# Shaping a nanobody against a bacterial nucleoside diphosphate kinase

How can a binder cover exposed hydrophobic side chains while accommodating the charged and polar groups beside them? This site on a bacterial nucleoside diphosphate kinase poses that problem: its helices display leucine, isoleucine and phenylalanine among lysines and asparagines, next to a proline-glycine-threonine loop.

Target sequence: MERTLFLIKPDAVSKKIAGKIIDILEKNDLHIAEMKMLRLDTETAEKFYKEHKNKKFYHKLIKYVTSGPIIAMVLEGEDAIKRARKIIGSTDPKKAEPGTIRNLFGTDRTYNAVHASDSPESAEYEINIIFNNNENN

Starting nanobody: EVQLVESGGGLVQPGGSLTLSCAASGFAFKDYLNAWYRQAPGKKRELVAFILPDGFTYYMDSVKGRFTISRDNAKNSVYLQMNSLRAEDTAVYYCAALNFGPLKASWGQGTLVTVSS

Predicted starting complex, target first:
Amino acid sequence: MERTLFLIKPDAVSKKIAGKIIDILEKNDLHIAEMKMLRLDTETAEKFYKEHKNKKFYHKLIKYVTSGPIIAMVLEGEDAIKRARKIIGSTDPKKAEPGTIRNLFGTDRTYNAVHASDSPESAEYEINIIFNNNENN
Amino acid sequence: EVQLVESGGGLVQPGGSLTLSCAASGFAFKDYLNAWYRQAPGKKRELVAFILPDGFTYYMDSVKGRFTISRDNAKNSVYLQMNSLRAEDTAVYYCAALNFGPLKASWGQGTLVTVSS
């Protein structure tokens, strides 16, 4: 079964819609293999978003994702990476297809409610950072 | 197969009110997310409000406090009560029914709302 990393971001948590998002994932036959609530520190967030380090929006993104609790999940399923990406929609909520999580619950490109891994390589990296990042370093 | 028909659009003065209605057929209405989107001339279609089967509602910031979305499962209908209307609310309003598994949107034909003095 393919695995992907899924985050419910701070604004979505604060809007009390995490349960609605989880319901959508399960209705689309994505199995939740692991789940935790955590607050990312800046160092971990910078590792997570390393590919965006040179983007104009990078500082805003780091400040956002560290601004409150997140819910992190490992999702499993056939073609889970592609299916999770389709369910959440485009990064910009105003361009995301109607009915996607970002279209419904997101505000803008930064405050876009959720994250899902975009490749098998990213999924492995992101899962390790969130779920396997411990004192073993 | 899924049909949505909007009504209630028209010309109204600033500060006025309108109620939009959306009648639905051809599906299990009670299990869908229902939404109102709008599209002003030269603008992209934008989400205005939605209501979930369990009664959870969402409103875009510019209409919060002025608009109320509701649903009547017995009549398979969704309503948008629009109060304190402003010129910037002028748009074609579209009713949508959204299924989450599989993800699919169905649309009505739209109803025009014009807010003009």

Numbering runs sequentially along each chain and follows no antibody scheme. Every structure and outcome here is computed, and nothing has been measured in a laboratory.

Initially, binder L33, L47 and F50 gather around target L104, with F50 also reaching target F105. In CDR2, L52 and D54 meet target K20, and F56 meets target I17. CDR3 spans target I24, N28 and the loop, while framework Y37 and W107 rest against target P98. Each mutant is built on the template, meaning the best design so far.

## 1. L52V/G101F

This mutant's affinity is estimated to be lower than the template's. The shorter V52 still lies against target K20, and F101 in CDR3 presses on target K27 and N28, which glycine only grazes. Added contact evidently guarantees no gain, though either substitution could be responsible.

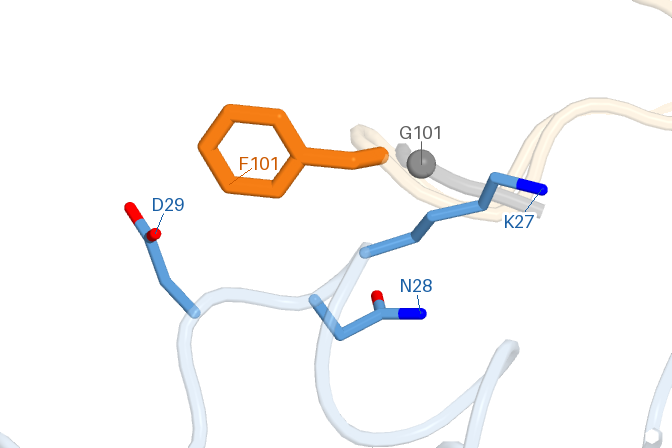
G101F is shown beside target K27, N28 and D29, with the old residue gray, the new one orange and the target blue. Only one of the repeated predictions is pictured each time, with dashes for its possible hydrogen bonds; only those that persist from model to model count as bonds in the text.

## 2. L33M/L103G

Predicted affinity after L33M/L103G stands far below the template's. Binder L33 in CDR1 normally touches target L104, and binder L103 covers target I87, G99 and T100. The mutant cannot be placed reliably, so the cost of removing that CDR3 side chain remains an inference.

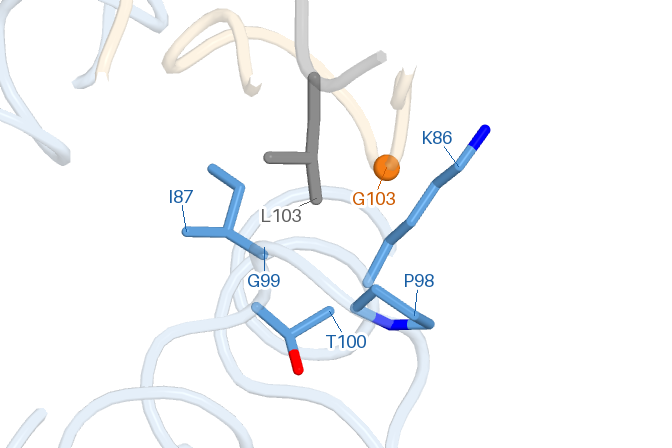
L103G is laid onto the template's pose near target I87, G99 and T100.

## 3. D54Y/A105L

With D54Y/A105L, modelled binding weakens sharply. Tyrosine cannot reproduce the salt bridge from binder D54 to target K20, and leucine adds bulk where binder A105 has no stable contact. Losing the charge pair is a plausible cause, but the mutant's binding geometry is uncertain.

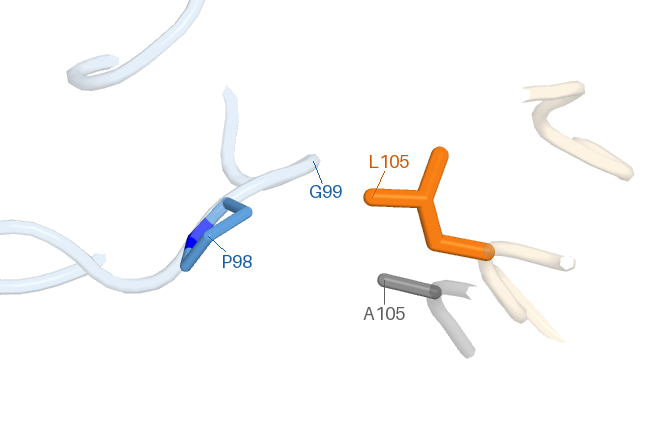
A105L is shown near target P98 and G99.

## 4. G101D/L103Y

This mutant's affinity is estimated to be far lower than the template's. It introduces a charge at a position bordering target K27 and N28, and a large ring where leucine fits against the target loop. Either might disturb CDR3, and no dependable structure distinguishes them.

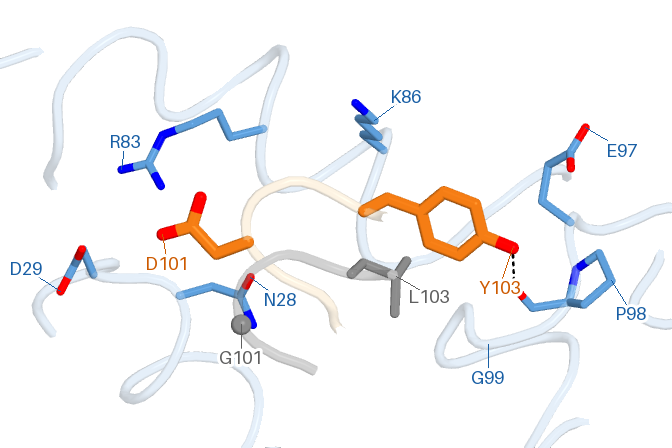
G101D and L103Y are shown with target N28, D29, K86, P98 and G99.

## 5. L98Q/F100I

Computed affinity after L98Q/F100I falls far below the template's. Binder L98 rests on target G99, while F100 covers target I24 and hydrogen-bonds through its backbone to target N28. Added polarity or branching near the backbone may upset this arrangement, although the new contacts are unresolved.

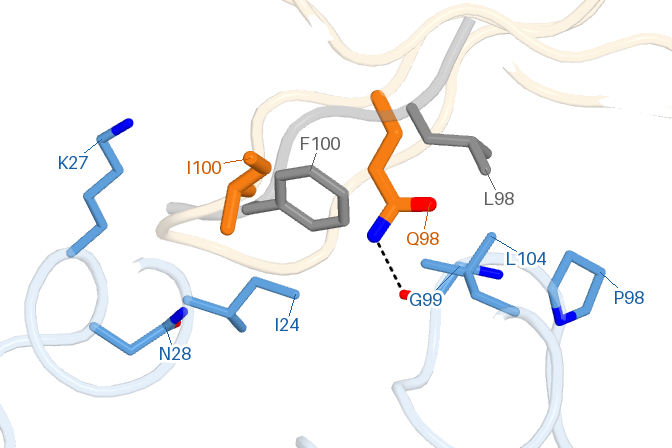
L98Q and F100I are shown near target I24, N28, G99 and L104.

## 6. F50W/L52K

With F50W/L52K, binding is predicted to weaken greatly. Tryptophan enlarges the ring that sits on target L104 and F105, and lysine puts a positive charge at the position facing target K20. Crowding and repulsion are reasonable suspects, but no trustworthy complex emerges.

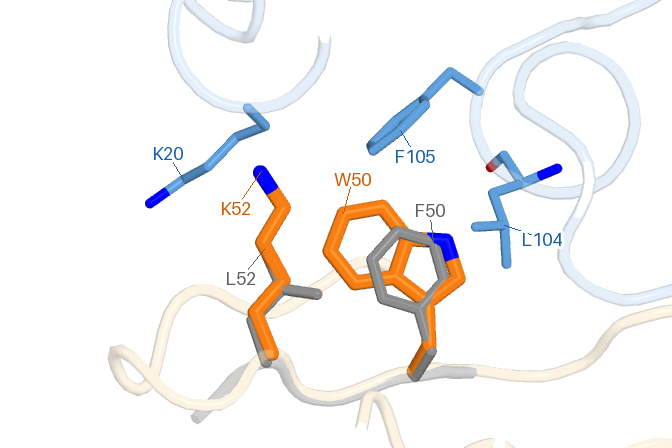
F50W and L52K are overlaid on the template's pose beside target K20, L104 and F105.

## 7. L52M/G101S

This mutant's affinity is estimated to be higher than the template's. Flexible, uncharged M52 preserves the contact with target K20, and S101 turns a glancing approach into a hydrogen bond to the backbone of target K27. Either may help, and both pass into the new template.

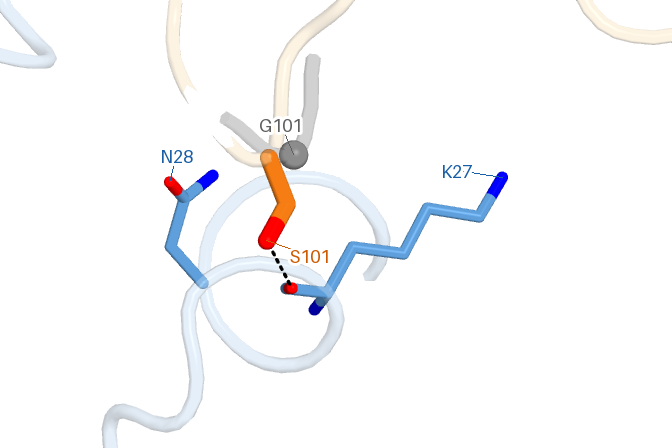
G101S is shown beside target K27 and N28.

## 8. F50L/D54Q/F56K

Predicted affinity after these substitutions stands far below the template's. CDR2 gives up its ring on target L104 and F105, its salt bridge to target K20, and its ring on target I17 and K20. Binder K56 might also repel that lysine, though the mutant has no well-defined placement.

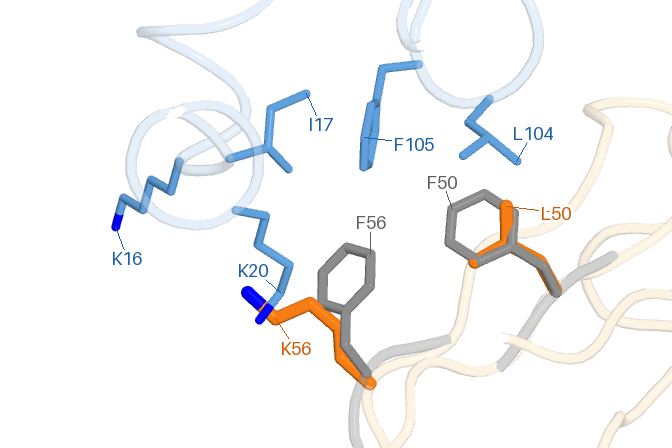
F50L and F56K are laid onto the template's pose near target I17, K20, L104 and F105.

## 9. F50L/F56V/F100Y

With F50L/F56V/F100Y, computed binding weakens markedly. Binder L50 keeps target L104 but misses F105, V56 makes no lasting contact, and binder L33 loses target L104. Y100 retains target I24 and the backbone hydrogen bond, trading target L104 for K27. Thinner coverage of the hydrophobic patch probably explains the decline.

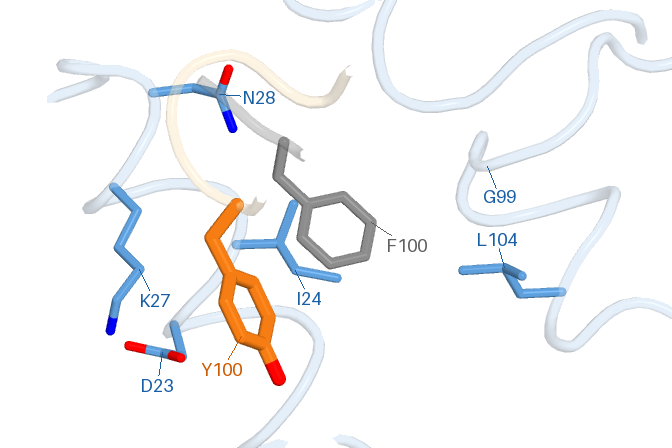
F100Y is shown among target I24, K27, N28 and L104.

## 10. L33F/S101Y

This mutant's affinity is estimated to be much lower than the template's. F33 still meets target L104, while Y101 lies against target K27 and N28 without serine's hydrogen bond. Binder L103 also loses target G99, suggesting that the added bulk displaces CDR3.

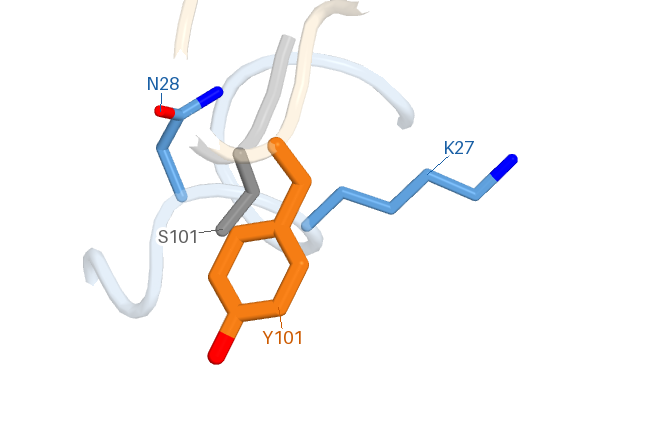
S101Y is shown beside target K27 and N28.

## 11. F50L/M52T/F56A

Modelled affinity after F50L/M52T/F56A lies far below the template's. All three substitutions shrink CDR2 side chains that together cover target I17, K20, L104 and F105. The new contacts cannot be assigned, but lost nonpolar surface is a likely cost.

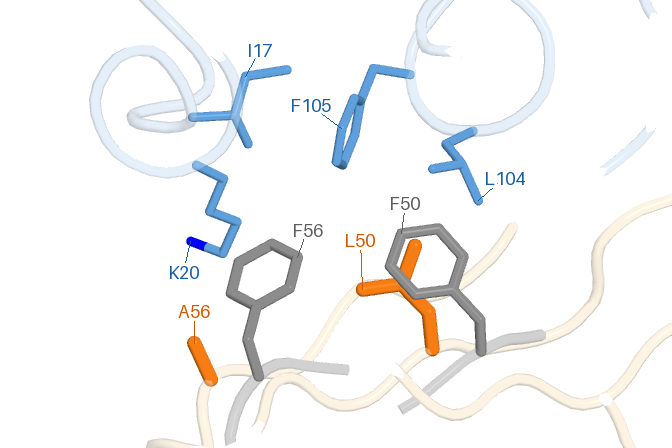
F50L and F56A are shown with target I17, K20, L104 and F105.

## 12. F100L/S101G

With F100L/S101G, predicted binding improves. Binder L100 keeps target I24, L104 and the backbone hydrogen bond to N28, and adds target G99. However, serine's hydrogen bond disappears, binder L98 leaves target G99, and binder K44 approaches the like-charged target K95. Leucine's fit, perhaps eased by glycine's flexibility, seems to outweigh these costs. This mutant becomes the template.

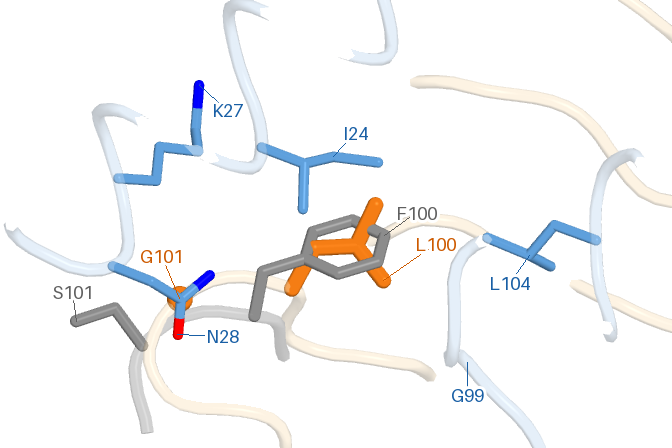
F100L and S101G are shown near target I24, K27, N28, G99 and L104.

## 13. Y58V/L100D

This mutant's affinity is estimated to be far lower than the template's. Binder position 58 only brushes target L104 with either residue. D100 loses leucine's packing and backbone hydrogen bond, merely skimming target K27 and N28. A carboxylate probably suits this nonpolar spot poorly, and new contacts from binder Y37 and L98 to target G99 do not compensate.

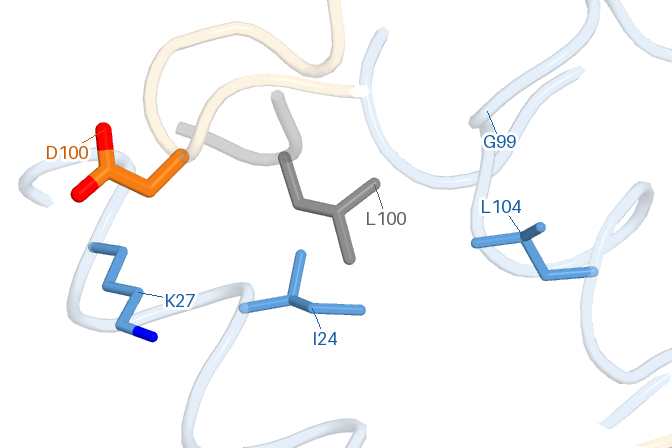
L100D is shown with target I24, K27, G99 and L104.

## 14. F50Y/M52Y/G101E

Expected affinity after these substitutions stands far below the template's. Y50 hydrogen-bonds to the backbone of target L104 but loses F105. Y52 stays on target K20, and E101 lies against target K27 and N28. Binder L100 loses target G99 and L104, so forfeited packing may outweigh the new hydrogen bond.

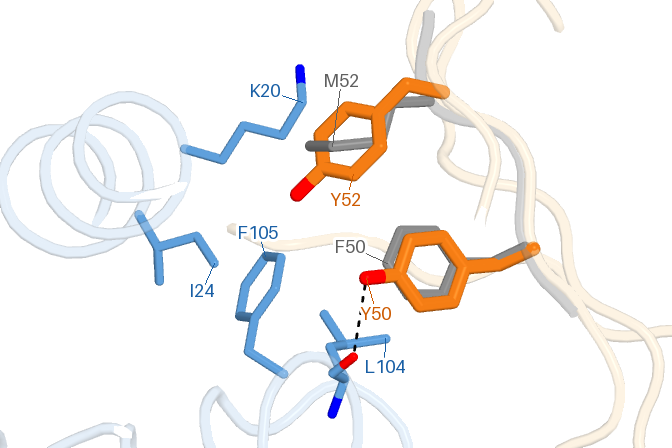
F50Y and M52Y are shown near target K20, I24, L104 and F105.

## 15. Y58M/L100Q/L103I

With Y58M/L100Q/L103I, modelled binding improves. M58 in CDR2 settles on target F105, whereas tyrosine only grazes target L104. Binder I103 reaches target T100 as well as G99. Q100 gives up target G99 and L104 but keeps I24 and the backbone hydrogen bond to N28. The gains may offset that loss, and all three substitutions enter the template.

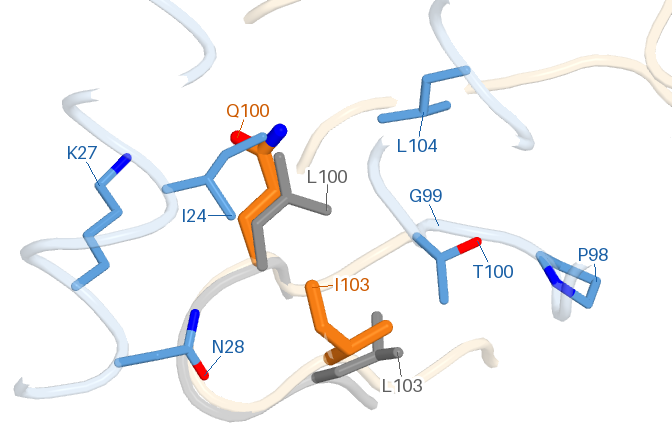
L100Q and L103I are shown with target I24, N28, G99, T100 and L104.

## 16. D54Y/F56Q

This mutant's affinity is estimated to be lower than the template's. Y54 forfeits the salt bridge to target K20 and finds no stable partner. Q56 just skims target K16 and I17, and binder M58 loses target F105. CDR2 appears to loosen, and the template is retained.

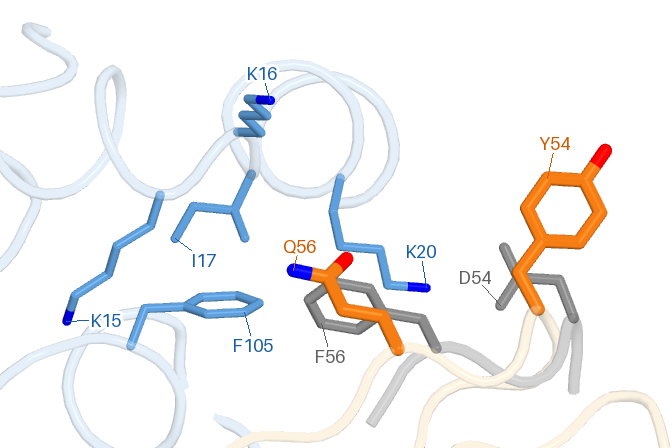
D54Y and F56Q are shown near target K16, I17, K20 and F105.

## What this target wants

The best design is mutant 15, which carries L52M/Y58M/F100Q/L103I relative to the start. It is predicted to bind far better than the starting nanobody, with a confidently modelled interface.

Final sequence: EVQLVESGGGLVQPGGSLTLSCAASGFAFKDYLNAWYRQAPGKKRELVAFIMPDGFTMYMDSVKGRFTISRDNAKNSVYLQMNSLRAEDTAVYYCAALNQGPIKASWGQGTLVTVSS

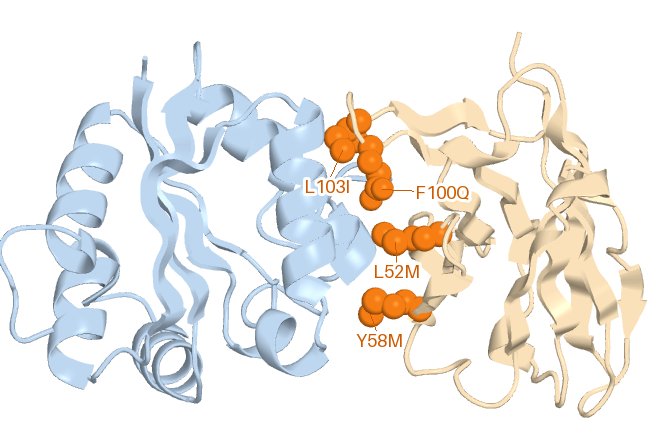
The final complex shows the target in pale blue, the binder in pale orange and the substituted side chains as orange spheres.

The predictions favor nonpolar cover over target L104 and F105, supplied by binder L33, L47, F50 and M58. Around target I17 and K20, they favor an aromatic F56, a flexible M52 and an acidic D54. Framework Y37 and W107 cover target P98, and Y37 hydrogen-bonds to target N103, although neither binder position is varied.

In CDR3, the favored designs have an uncharged residue at 100 that reaches target I24 and keeps the backbone hydrogen bond to target N28. They combine it with glycine or serine at binder position 101 and a branched aliphatic side chain at 103.

The predictions argue against replacing the binder's rings at 50 and 56, removing the acid at 54, placing aspartate at 100, or making 101 bulky or acidic. Because every mutant combines substitutions, each of these preferences remains an inference.